The surface this binder covers is a patch of strands and neighboring loops, where aromatic rings sit among charged side chains of both signs. The target is a DUF4279 domain-containing protein from Planococcaceae, and the binder is a nanobody.

Target sequence: MSSCTNIYCSLNFVSNEVVDLKEFRKDFQLYERLTWVKGDLQFPEYETSTRLESRITIRSEISENNDGESIINAFFEDLLQKKERLLQLKEIYSGEIFFEIIINLESDDSPIVRLQSPHLAFLTELDATLDSYVYDYKERA

Starting nanobody: QVQLVESGGGLVQAGGSLRLSCAASGFFVRGLAMAWYRQAPGKEREWVAAIAFYGNETKYADSVKGRFTISRDNAKNTVYLQMNSLKPEDTAVYYCYVDSEYDYWGQGTQVTVSA

Predicted structure:
């Protein structure tokens, strides 16, 4: 029986300004599905469906086992090395940053989410929030 | 388990008011851009209102501006559409939409405005 529990995380940068995505793509691989610029059409066929804000999403790899610690650590270590660039972009675009940790629970797994002290300090320096979502699929398995 | 459920639709006379609710389960609406759309029979789906992903900025289609108000209660995981001064032209099925990893649409709630 393989574990179906998976864990991933993301950095989400939001601005009320039109942003230049090239400035982000220089240093980050963007999760394009959840990346857009203020004023972009959400649906091309509805010309009034413009985005109210810019959103840039950077997403981790997805863990396919109960151990998300490696995924979370690698994600934060990569972003920590780019901290000064994130702070610069935050100032340029008056951006707000929040992190998400997603846990899709399967079976009787008991996942652990652990942030190390440098990663907690990093969140504080970005003035960022951390949201954790747990989606419980156990009852259907 | 991930779903959006609209409620609050019904039959109302022109000039009346209705408040639609869109309750989310299996995910948070906080941090997600939310919108209301509507579709009248034989017509294309039409954007109505949107509320910003972050903050409380809102935008409305010209046909409803001044009459409709979109809002969000993150503690209740719910988005609302207050519809005032309703007109027969507002008759449609109203859908809420969440811009997340996947496009999530509600099943819709019928609003019928009689002359």
């Amino acid at each position: 029986m393989s574990s179906c529990t998976n864990i991933y995380c993301s950095l989400n940068f939001v601005s009320n300004e039109v942003v230049d995505l090239k400035e982000f793509r220089k240093d980050f691989q963007l999760y394009e599905r959840l990346t857009w610029v203020k004023g972009d059409l959400q649906f091309p066929e509805y010309e009034t469906s413009t985005r109210l804000e810019s959103r840039i999403t950077i997403r981790s790899e997805i863990s396919e086992n109960n151990d998300g610690e490696s995924i979370i650590n690698a994600f934060f270590e990569d972003l920590l090395q780019k901290k000064e660039r994130l702070l610069q972009l935050k100032e340029i675009y008056s951006g707000e940053i929040f992190f998400e940790i997603i846990i899709n629970l399967e079976s009787d797994d008991s996942p652990i989410v652990r942030l190390q002290s440098p990663h907690l300090a990093f969140l504080t320096e970005l003035d960022a929030t951390l949201d954790s979502y747990v989606y419980d699929y156990k009852e259907r398995a | 388990q991930v779903q959006l459920v609209e409620s609050g639709g019904g039959l109302v006379q022109a000039g009346g008011s209705l408040r639609l609710s869109c309750a989310a389960s299996g995910f948070f609406v906080r941090g997600l851009a939310m919108a209301w759309y509507r579709q009248a029979p034989g017509k294309e789906r039409e954007w109505v209102a949107a509320i910003a992903f972050y903050g409380n900025e809102t935008k409305y289609a010209d046909s409803v501006k001044g009459r409709f108000t979109i809002s969000r209660d993150n503690a209740k995981n719910t988005v609302y559409l207050q519809m005032n001064s309703l007109k027969p032209e507002d008759t449609a099925v109203y859908y809420c939409y969440v811009d997340s990893e996947y496009d999530y649409w509600g099943q819709g709630t019928q609003v019928t405005v009689s002359a």

Both chains are numbered sequentially from their first residue. Structures and outcomes alike are computed, not measured: every verdict on binding rests on how a structure prediction model scored the interface.

At the start, the nanobody's first loop (CDR1) faces the target's Asp131, Tyr133 and Tyr135. Its second (CDR2) covers Val14, Leu52, Glu53 and Phe98, and its third (CDR3) meets Tyr31, Arg33, Trp36, Arg51 and Arg59. This is the first parent sequence, the design each round modifies until a variant replaces it.

## Round 1: positions 53, 54 and 100

Against the target, Phe53 to Glu, Tyr54 to Asn and Ser100 to Thr together make for a worse binder, by prediction. The parent sequence stays. In it, Phe53 packs against target Val14, Glu53, Arg55 and Phe98, Tyr54 covers Val14 and Glu96, and Ser100 makes a backbone hydrogen bond to Arg33. The variant's own contacts can't be modelled reliably. A likely problem is Glu53's negative charge, placed close to the target's Glu53.

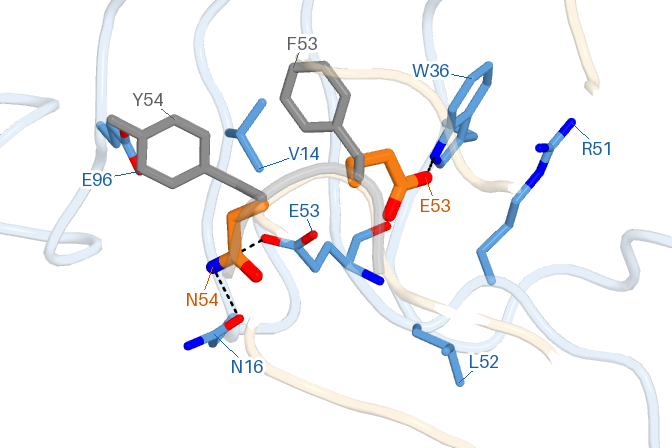
Close-up of Phe53 to Glu and Tyr54 to Asn near target Val14, Glu53 and Glu96, with the old side chains gray, the new ones orange and the target's residues blue. In every panel, a dashed line is a polar contact in that particular model; a bond that most other predictions lack is treated as absent in the text.

## Round 2: positions 30, 58 and 101

The variant with Arg30 to Gln, Thr58 to Asp and Glu101 to Gln, modelled in complex with the target, is seemingly a weaker binder, so the parent is kept. Arg30 forms a salt bridge with target Asp131, and Glu101 forms one with Arg59 while also meeting Tyr31 and Arg33. Thr58 only grazes Leu52. The new pose is uncertain, but Gln is neutral, so both mutations to it give up a charge that had a partner.

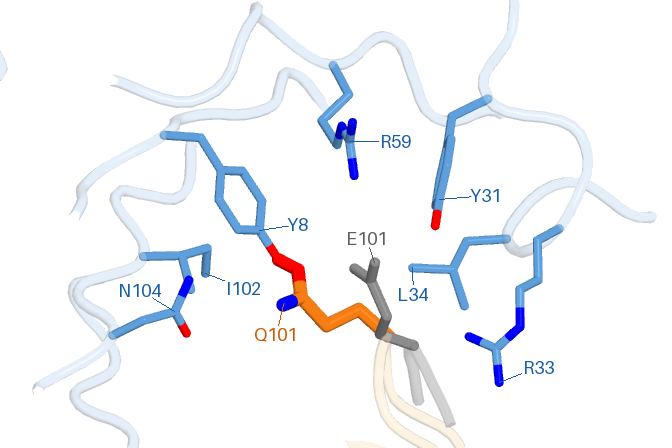
Close-up of Glu101 to Gln, with target Tyr31, Arg33 and Arg59.

## Round 3: positions 28 and 97

Introduced into this binder, Phe28 to Trp with Tyr97 to Phe is a predicted setback for binding, and the parent sequence remains. Phe28 lies against target Tyr133, while Tyr97 packs on Gln42 and Phe43. Trp is larger than Phe and may fit less easily, though without a dependable pose this is only a guess. The contacts don't show what losing Tyr97's hydroxyl costs.

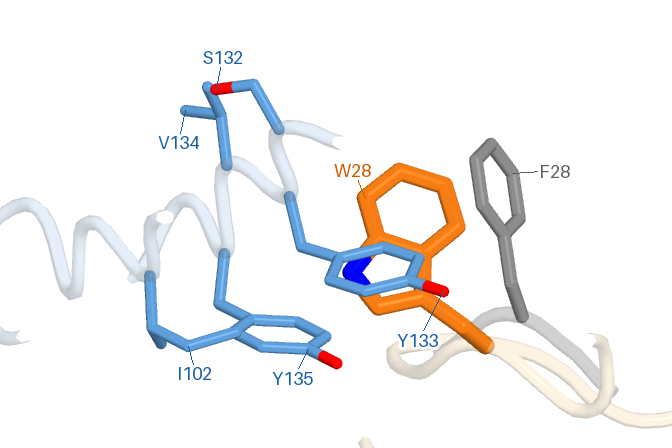
Close-up of Phe28 to Trp, laid onto the earlier design's pose, with target Tyr133 and Tyr135.

## Round 4: positions 27, 30 and 53

Scoring Phe27 to Trp, Arg30 to Pro and Phe53 to Trp suggests poorer predicted binding to the target; the parent doesn't change. Phe27 packs on target Tyr135, Arg30 pairs with Asp131, and Phe53 sits among Val14, Glu53, Arg55 and Phe98. Pro30 has no charge to offer Asp131, which probably hurts. The two Trp mutations can't be judged separately.

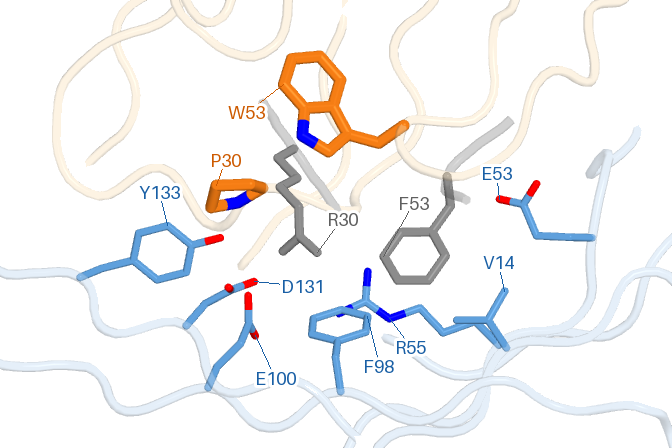
Close-up of Arg30 to Pro and Phe53 to Trp, laid onto the earlier design's pose, with target Glu53, Phe98 and Asp131.

## Round 5: positions 30 and 101

Introduced into the parent sequence, Arg30 to Tyr and Glu101 to Phe produce a predicted loss in binding to the target, and neither is carried forward. Both positions hold salt bridges in the parent, Arg30 to target Asp131 and Glu101 to Arg59. Tyr and Phe bring aromatic surface but no matching charge, a plausible reason for the drop. The model offers no trustworthy view of where the new rings go.

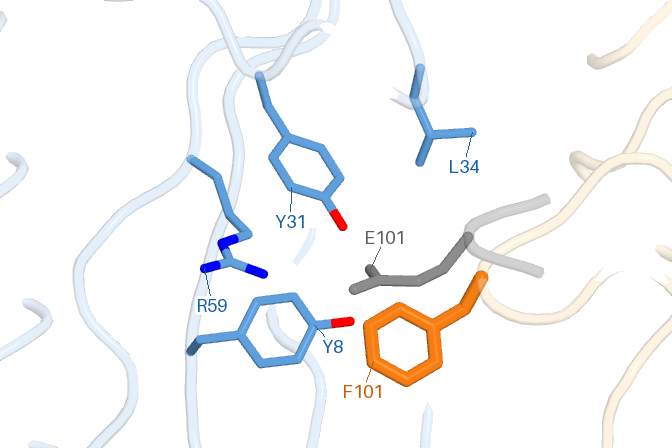
Close-up of Glu101 to Phe, with target Tyr8, Tyr31 and Arg59.

## Round 6: positions 30 and 103

Against the target, Arg30 to Val plus Asp103 to His makes for a worse binder, again by prediction. The parent sequence holds. Arg30 pairs with target Asp131, and Asp103 pairs with Arg33. Val is uncharged, and His can't supply the negative charge that Arg33 had beside it. Losing both attractions would fit the result, although the variant's contacts are unresolved.

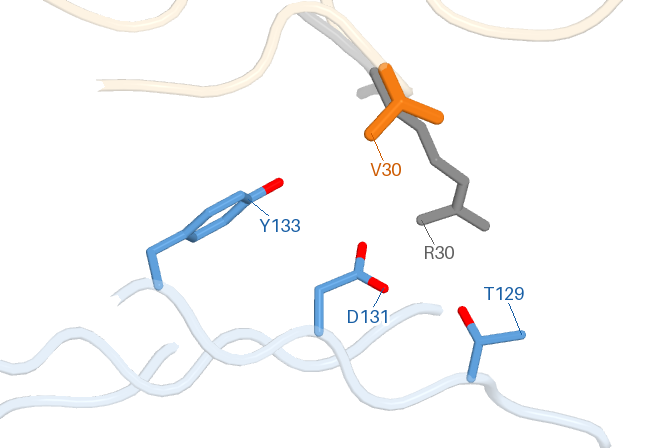
Close-up of Arg30 to Val, laid onto the earlier design's pose, with target Asp131 and Tyr133.

## Round 7: positions 53, 57 and 58

The variant with Phe53 to Lys, Glu57 to His and Thr58 to Trp, modelled in complex with the target, is seemingly a weaker binder, leaving the parent in place. Phe53 is the major contact here, while Glu57 and Thr58 only brush target Asn16 and Leu52. Lys53 might have been expected to suit the target's Glu53, so charge alone doesn't explain the result. Nor do the contacts, since the new pose is unclear.

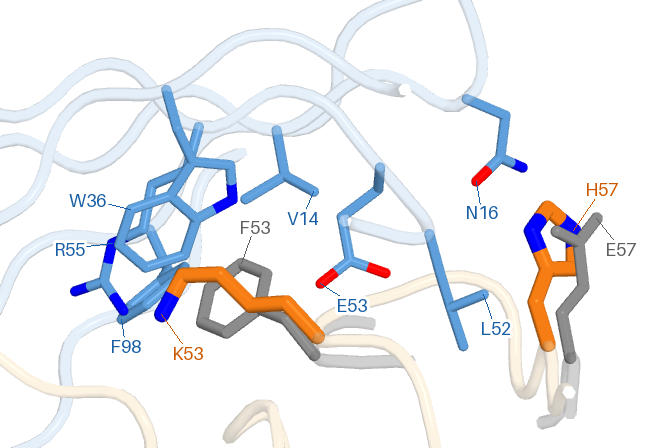
Close-up of Phe53 to Lys and Glu57 to His, laid onto the earlier design's pose, with target Asn16, Glu53 and Phe98.

## Round 8: positions 50, 53 and 102

Introduced into this binder, Ala50 to Met, Phe53 to Glu and Tyr102 to Gln are a predicted setback for binding, and the parent sequence stands. Ala50 packs on target Leu52, and Tyr102 makes only slight contact with Arg33. Phe53 to Glu returns from round 1 with different companions. Negative charge near target Glu53 is again a reasonable suspect, but Met50's extra bulk could matter too.

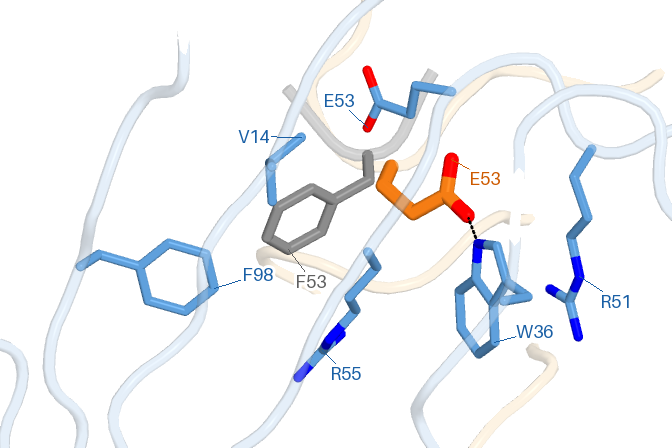
Close-up of Phe53 to Glu, with target Val14, Glu53 and Phe98.

## Round 9: positions 28, 31 and 99

Scoring Phe28 to Thr, Gly31 to Tyr and Asp99 to Glu suggests better predicted binding to the target, so this variant becomes the parent sequence. Glu99 keeps Asp99's contacts with target Trp36, Gln42 and Arg51, and Thr28 still touches Tyr133. Tyr31 gives up Gly31's backbone hydrogen bond to Arg55 but packs on Phe98 and Asp131. That added aromatic surface may help enough to offset the loss of Arg30's salt bridge with Asp131, though the three mutations aren't separated.

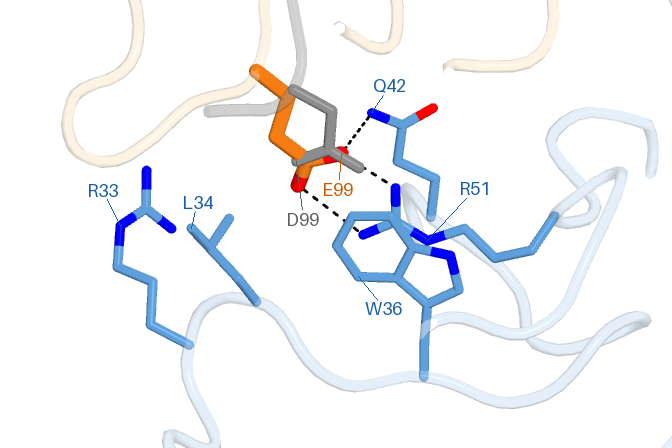
Close-up of Asp99 to Glu, with target Trp36, Gln42 and Arg51.

## Round 10: positions 26 and 99

Introduced into the new parent sequence, Gly26 to Lys and Glu99 to Thr produce a predicted loss in binding to the target; the round 9 design stays. Gly26 lightly touches target Val134 and Tyr135. Glu99 does more, pairing with Arg51, hydrogen bonding to Gln42 and packing on Trp36. Thr is shorter and neutral, so it can't replace that salt bridge, which probably contributes to the loss.

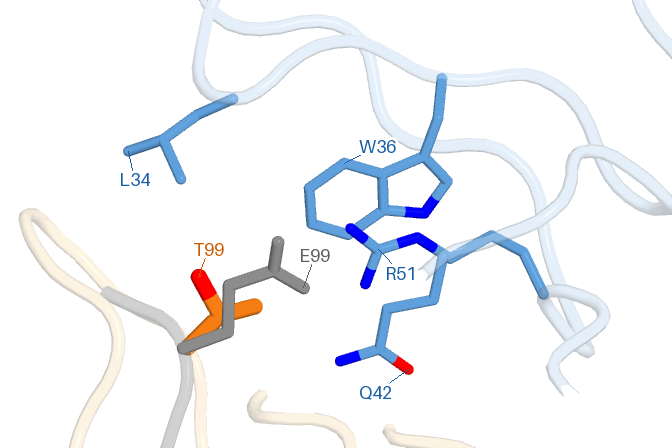
Close-up of Glu99 to Thr, with target Trp36, Gln42 and Arg51.

## Round 11: positions 53 and 101

Against the target, Phe53 to Glu and Glu101 to Asp make for a worse binder, as predicted, and the parent is unchanged. Glu101 now packs on target Tyr8 and Tyr31 and keeps its salt bridge with Arg59. Asp retains the charge but is shorter, so it may reach less well. Glu53 again brings negative charge toward the target's Glu53. Which mutation matters more is unresolved.

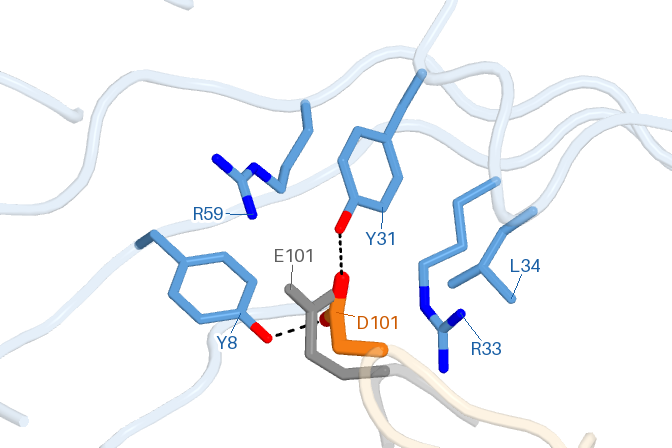
Close-up of Glu101 to Asp, with target Tyr8, Tyr31 and Arg59.

## Round 12: positions 32 and 54

The variant with Leu32 to Tyr and Tyr54 to Leu, modelled in complex with the target, is seemingly a stronger binder, and it becomes the parent sequence. Leu32 had no steady target contact; Tyr32 packs on Arg55 and hydrogen bonds to Glu100. Leu54 loses Tyr54's hydrogen bonds to Glu53 and Glu96, keeping only light contact with Asn16 and Glu96. Arg30 now forms a salt bridge with Glu96. Tyr32's mix of ring and hydroxyl plausibly outweighs what is lost at 54.

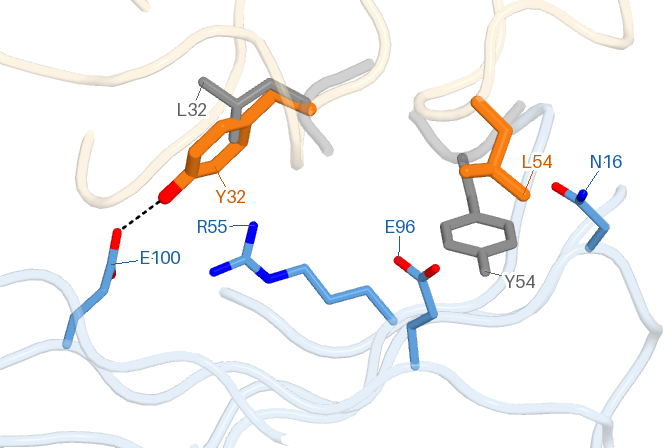
Close-up of Leu32 to Tyr and Tyr54 to Leu, the old binder laid onto the new pose, with target Arg55, Glu96 and Glu100.

## Round 13: positions 52 and 97

Introduced into this binder, Ala52 to Met and Tyr97 to Trp are a predicted setback for binding, so the round 12 parent remains. Locally, little is missing: Met52 packs on target Leu52 and Glu53, and Trp97 keeps the hydrogen bond to Gln42 and packs on Phe43. But the pose shifts, and framework contacts from Arg45 to Tyr46 and Trp47 to Thr48 disappear. The larger side chains may force that shift.

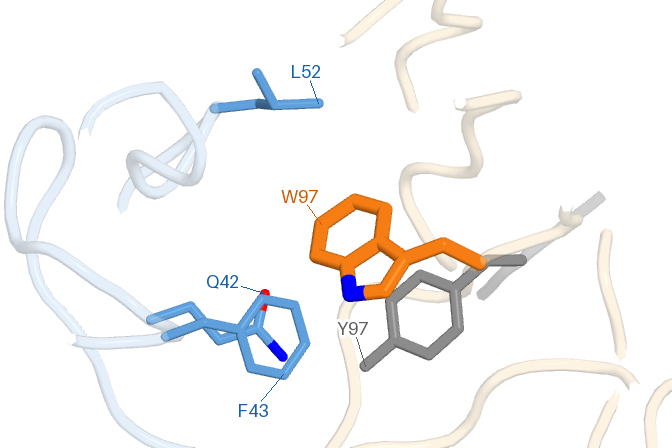
Close-up of Tyr97 to Trp, with target Gln42 and Phe43.

## Round 14: positions 31, 32 and 97

Scoring Tyr31 to Glu, Tyr32 to Trp and Tyr97 to Leu suggests poorer predicted binding to the target, and the parent sequence stays. Glu31 loses Tyr31's packing on target Phe98 and sits near the like-charged Glu100, a probable penalty. Trp32 packs on Leu34 and Arg55 but lacks the hydrogen bond to Glu100, and Leu97 drops the one to Gln42. The pose also moves, breaking Arg30's salt bridge with Glu96.

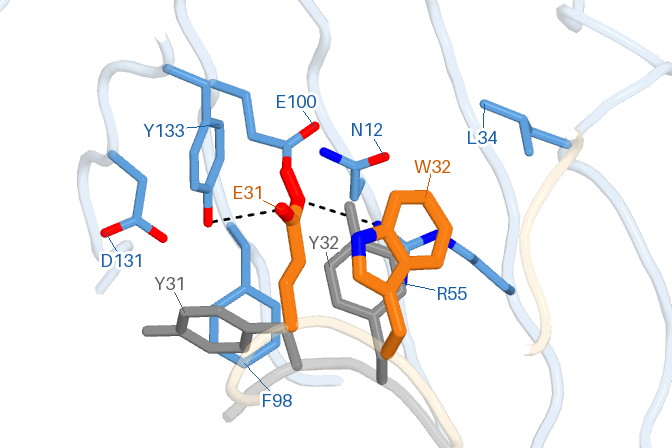
Close-up of Tyr31 to Glu and Tyr32 to Trp, with target Arg55, Phe98 and Glu100.

## Round 15: positions 52, 53 and 57

Introduced into the parent sequence, Ala52 to Gly, Phe53 to Ala and Glu57 to Ser produce a predicted gain in binding to the target, making this the new parent. Ala53 keeps the backbone hydrogen bond to target Glu53 but not the packing on Val14 and Glu96. Ser57 loses a salt bridge with Lys38. Elsewhere, Thr28 gains hydrogen bonds to Asp131 and Tyr133, and Tyr32 gains one to Arg55. Smaller CDR2 side chains may let CDR1 settle better, but the contacts don't prove it.

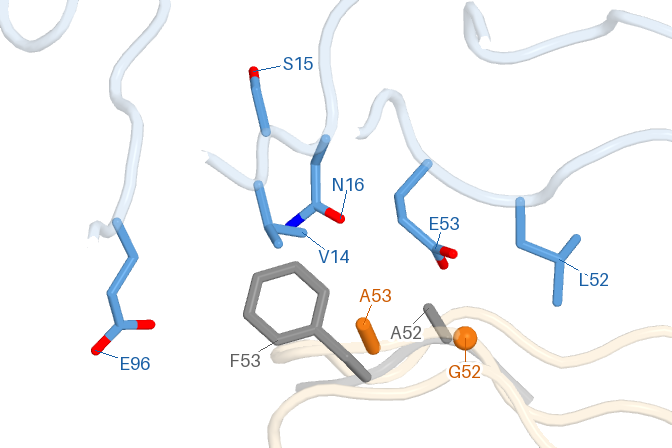
Close-up of Ala52 to Gly and Phe53 to Ala, with target Val14, Leu52 and Glu53.

## Round 16: positions 28, 52 and 100

Against the target, Thr28 to Ile, Gly52 to Lys and Ser100 to Gly make for a far worse binder, by prediction; the round 15 parent is retained. Ile28 still packs on target Tyr133 but loses Thr28's hydrogen bonds, as a nonpolar side chain would. Lys52 reaches Asn16 yet lies near the like-charged Lys38. Gly100 loses the backbone hydrogen bond to Arg33, and the pose shifts. The size of the drop can't be assigned to one mutation.

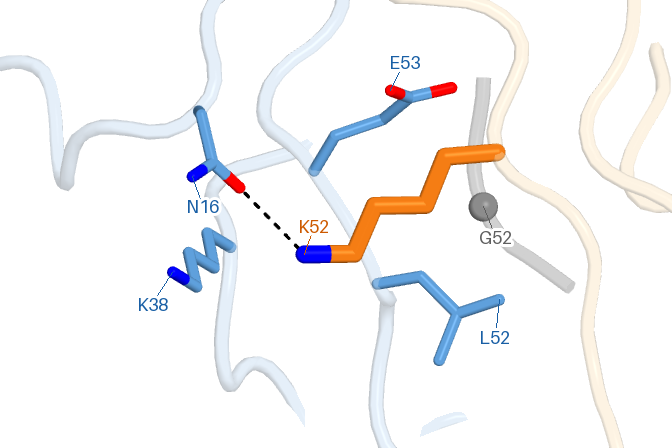
Close-up of Gly52 to Lys, with target Asn16, Lys38 and Leu52.

## Round 17: positions 55 and 56

The variant with Gly55 to Asp and Asn56 to Gly, modelled in complex with the target, is seemingly a stronger binder, and it replaces the parent sequence. Neither original residue had a steady target contact. Asp55 now hydrogen bonds to target Asn16 and packs on it, while Gly56 remains clear of the surface. A polar partner for Asn16 is the likeliest source of the gain, though Gly56 could contribute indirectly.

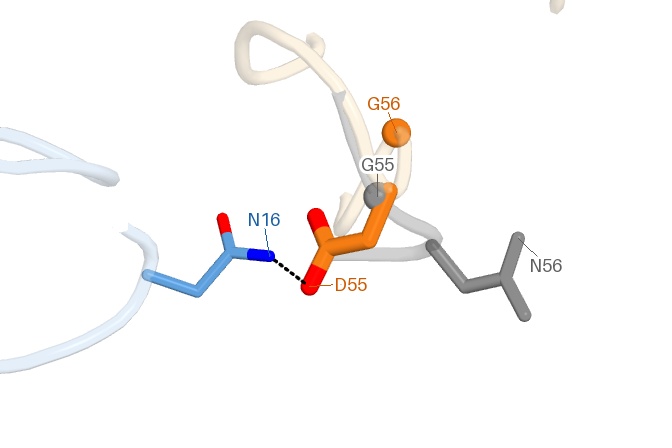
Close-up of Gly55 to Asp and Asn56 to Gly, with target Asn16.

## Round 18: positions 31, 33 and 53

Introduced into this binder, Tyr31 to Asn, Ala33 to Pro and Ala53 to Phe are a predicted setback for binding, so the round 17 design stays the parent. Asn31 still touches target Phe98 but exchanges a hydrogen bond to Thr129 for one to Asp131. Pro33 packs on Trp36, and Phe53 regains Val14 and Arg55. Against those gains, Tyr32 loses Phe98 and Asp55 loses its packing on Asn16. The contacts don't settle why the balance is unfavorable.

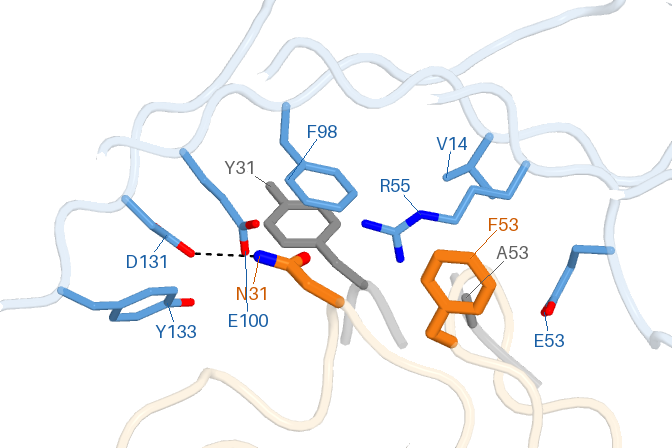
Close-up of Tyr31 to Asn and Ala53 to Phe, with target Glu53, Phe98 and Asp131.

## What this target wants from a binder

The best design overall is the round 17 variant, predicted to bind far better than the starting nanobody.

Final nanobody: QVQLVESGGGLVQAGGSLRLSCAASGFTVRYYAMAWYRQAPGKEREWVAAIGALDGSTKYADSVKGRFTISRDNAKNTVYLQMNSLKPEDTAVYYCYVESEYDYWGQGTQVTVSA

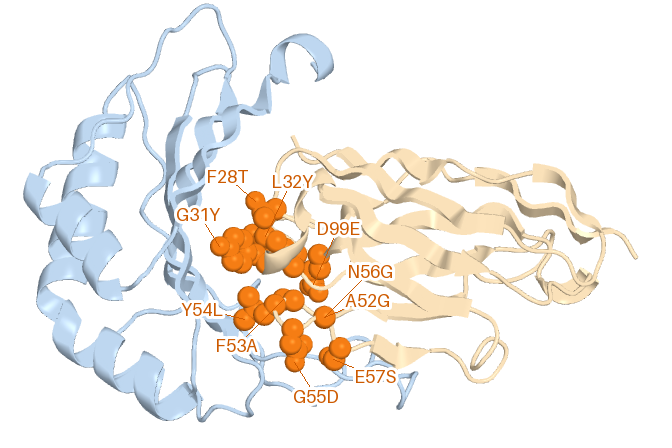
The whole final complex, with the target pale blue, the binder pale orange and the side chains that differ from the start shown as orange spheres.

The predictions favor matching charges around the rim of this site. Binder Arg30 suits the target's acidic Asp131 or Glu96, and every replacement tried there scores worse. Acidic residues at 99, 101 and 103 face Arg33, Arg51 and Arg59. Glu works at 99, and Glu101 is best left alone, since even Asp appears in a losing combination.

CDR1 favors polar side chains that can also pack: Thr28 by Tyr133, Tyr31 by Phe98, and Tyr32 between Arg55 and Glu100. Trp or Ile at 28, Glu or Asn at 31, and Trp at 32 all appear in weaker variants. Tyr97, with its hydrogen bond to Gln42, also looks worth keeping.

CDR2 seems to prefer small residues at 52 and 53, with Asp55 reaching Asn16. Avoid Glu at 53, which scores poorly in all three combinations tried, and be wary of Met or Lys at 52. Most mutations were tested in groups, so these are leanings rather than rules, and whether any of these designs really binds is unknown.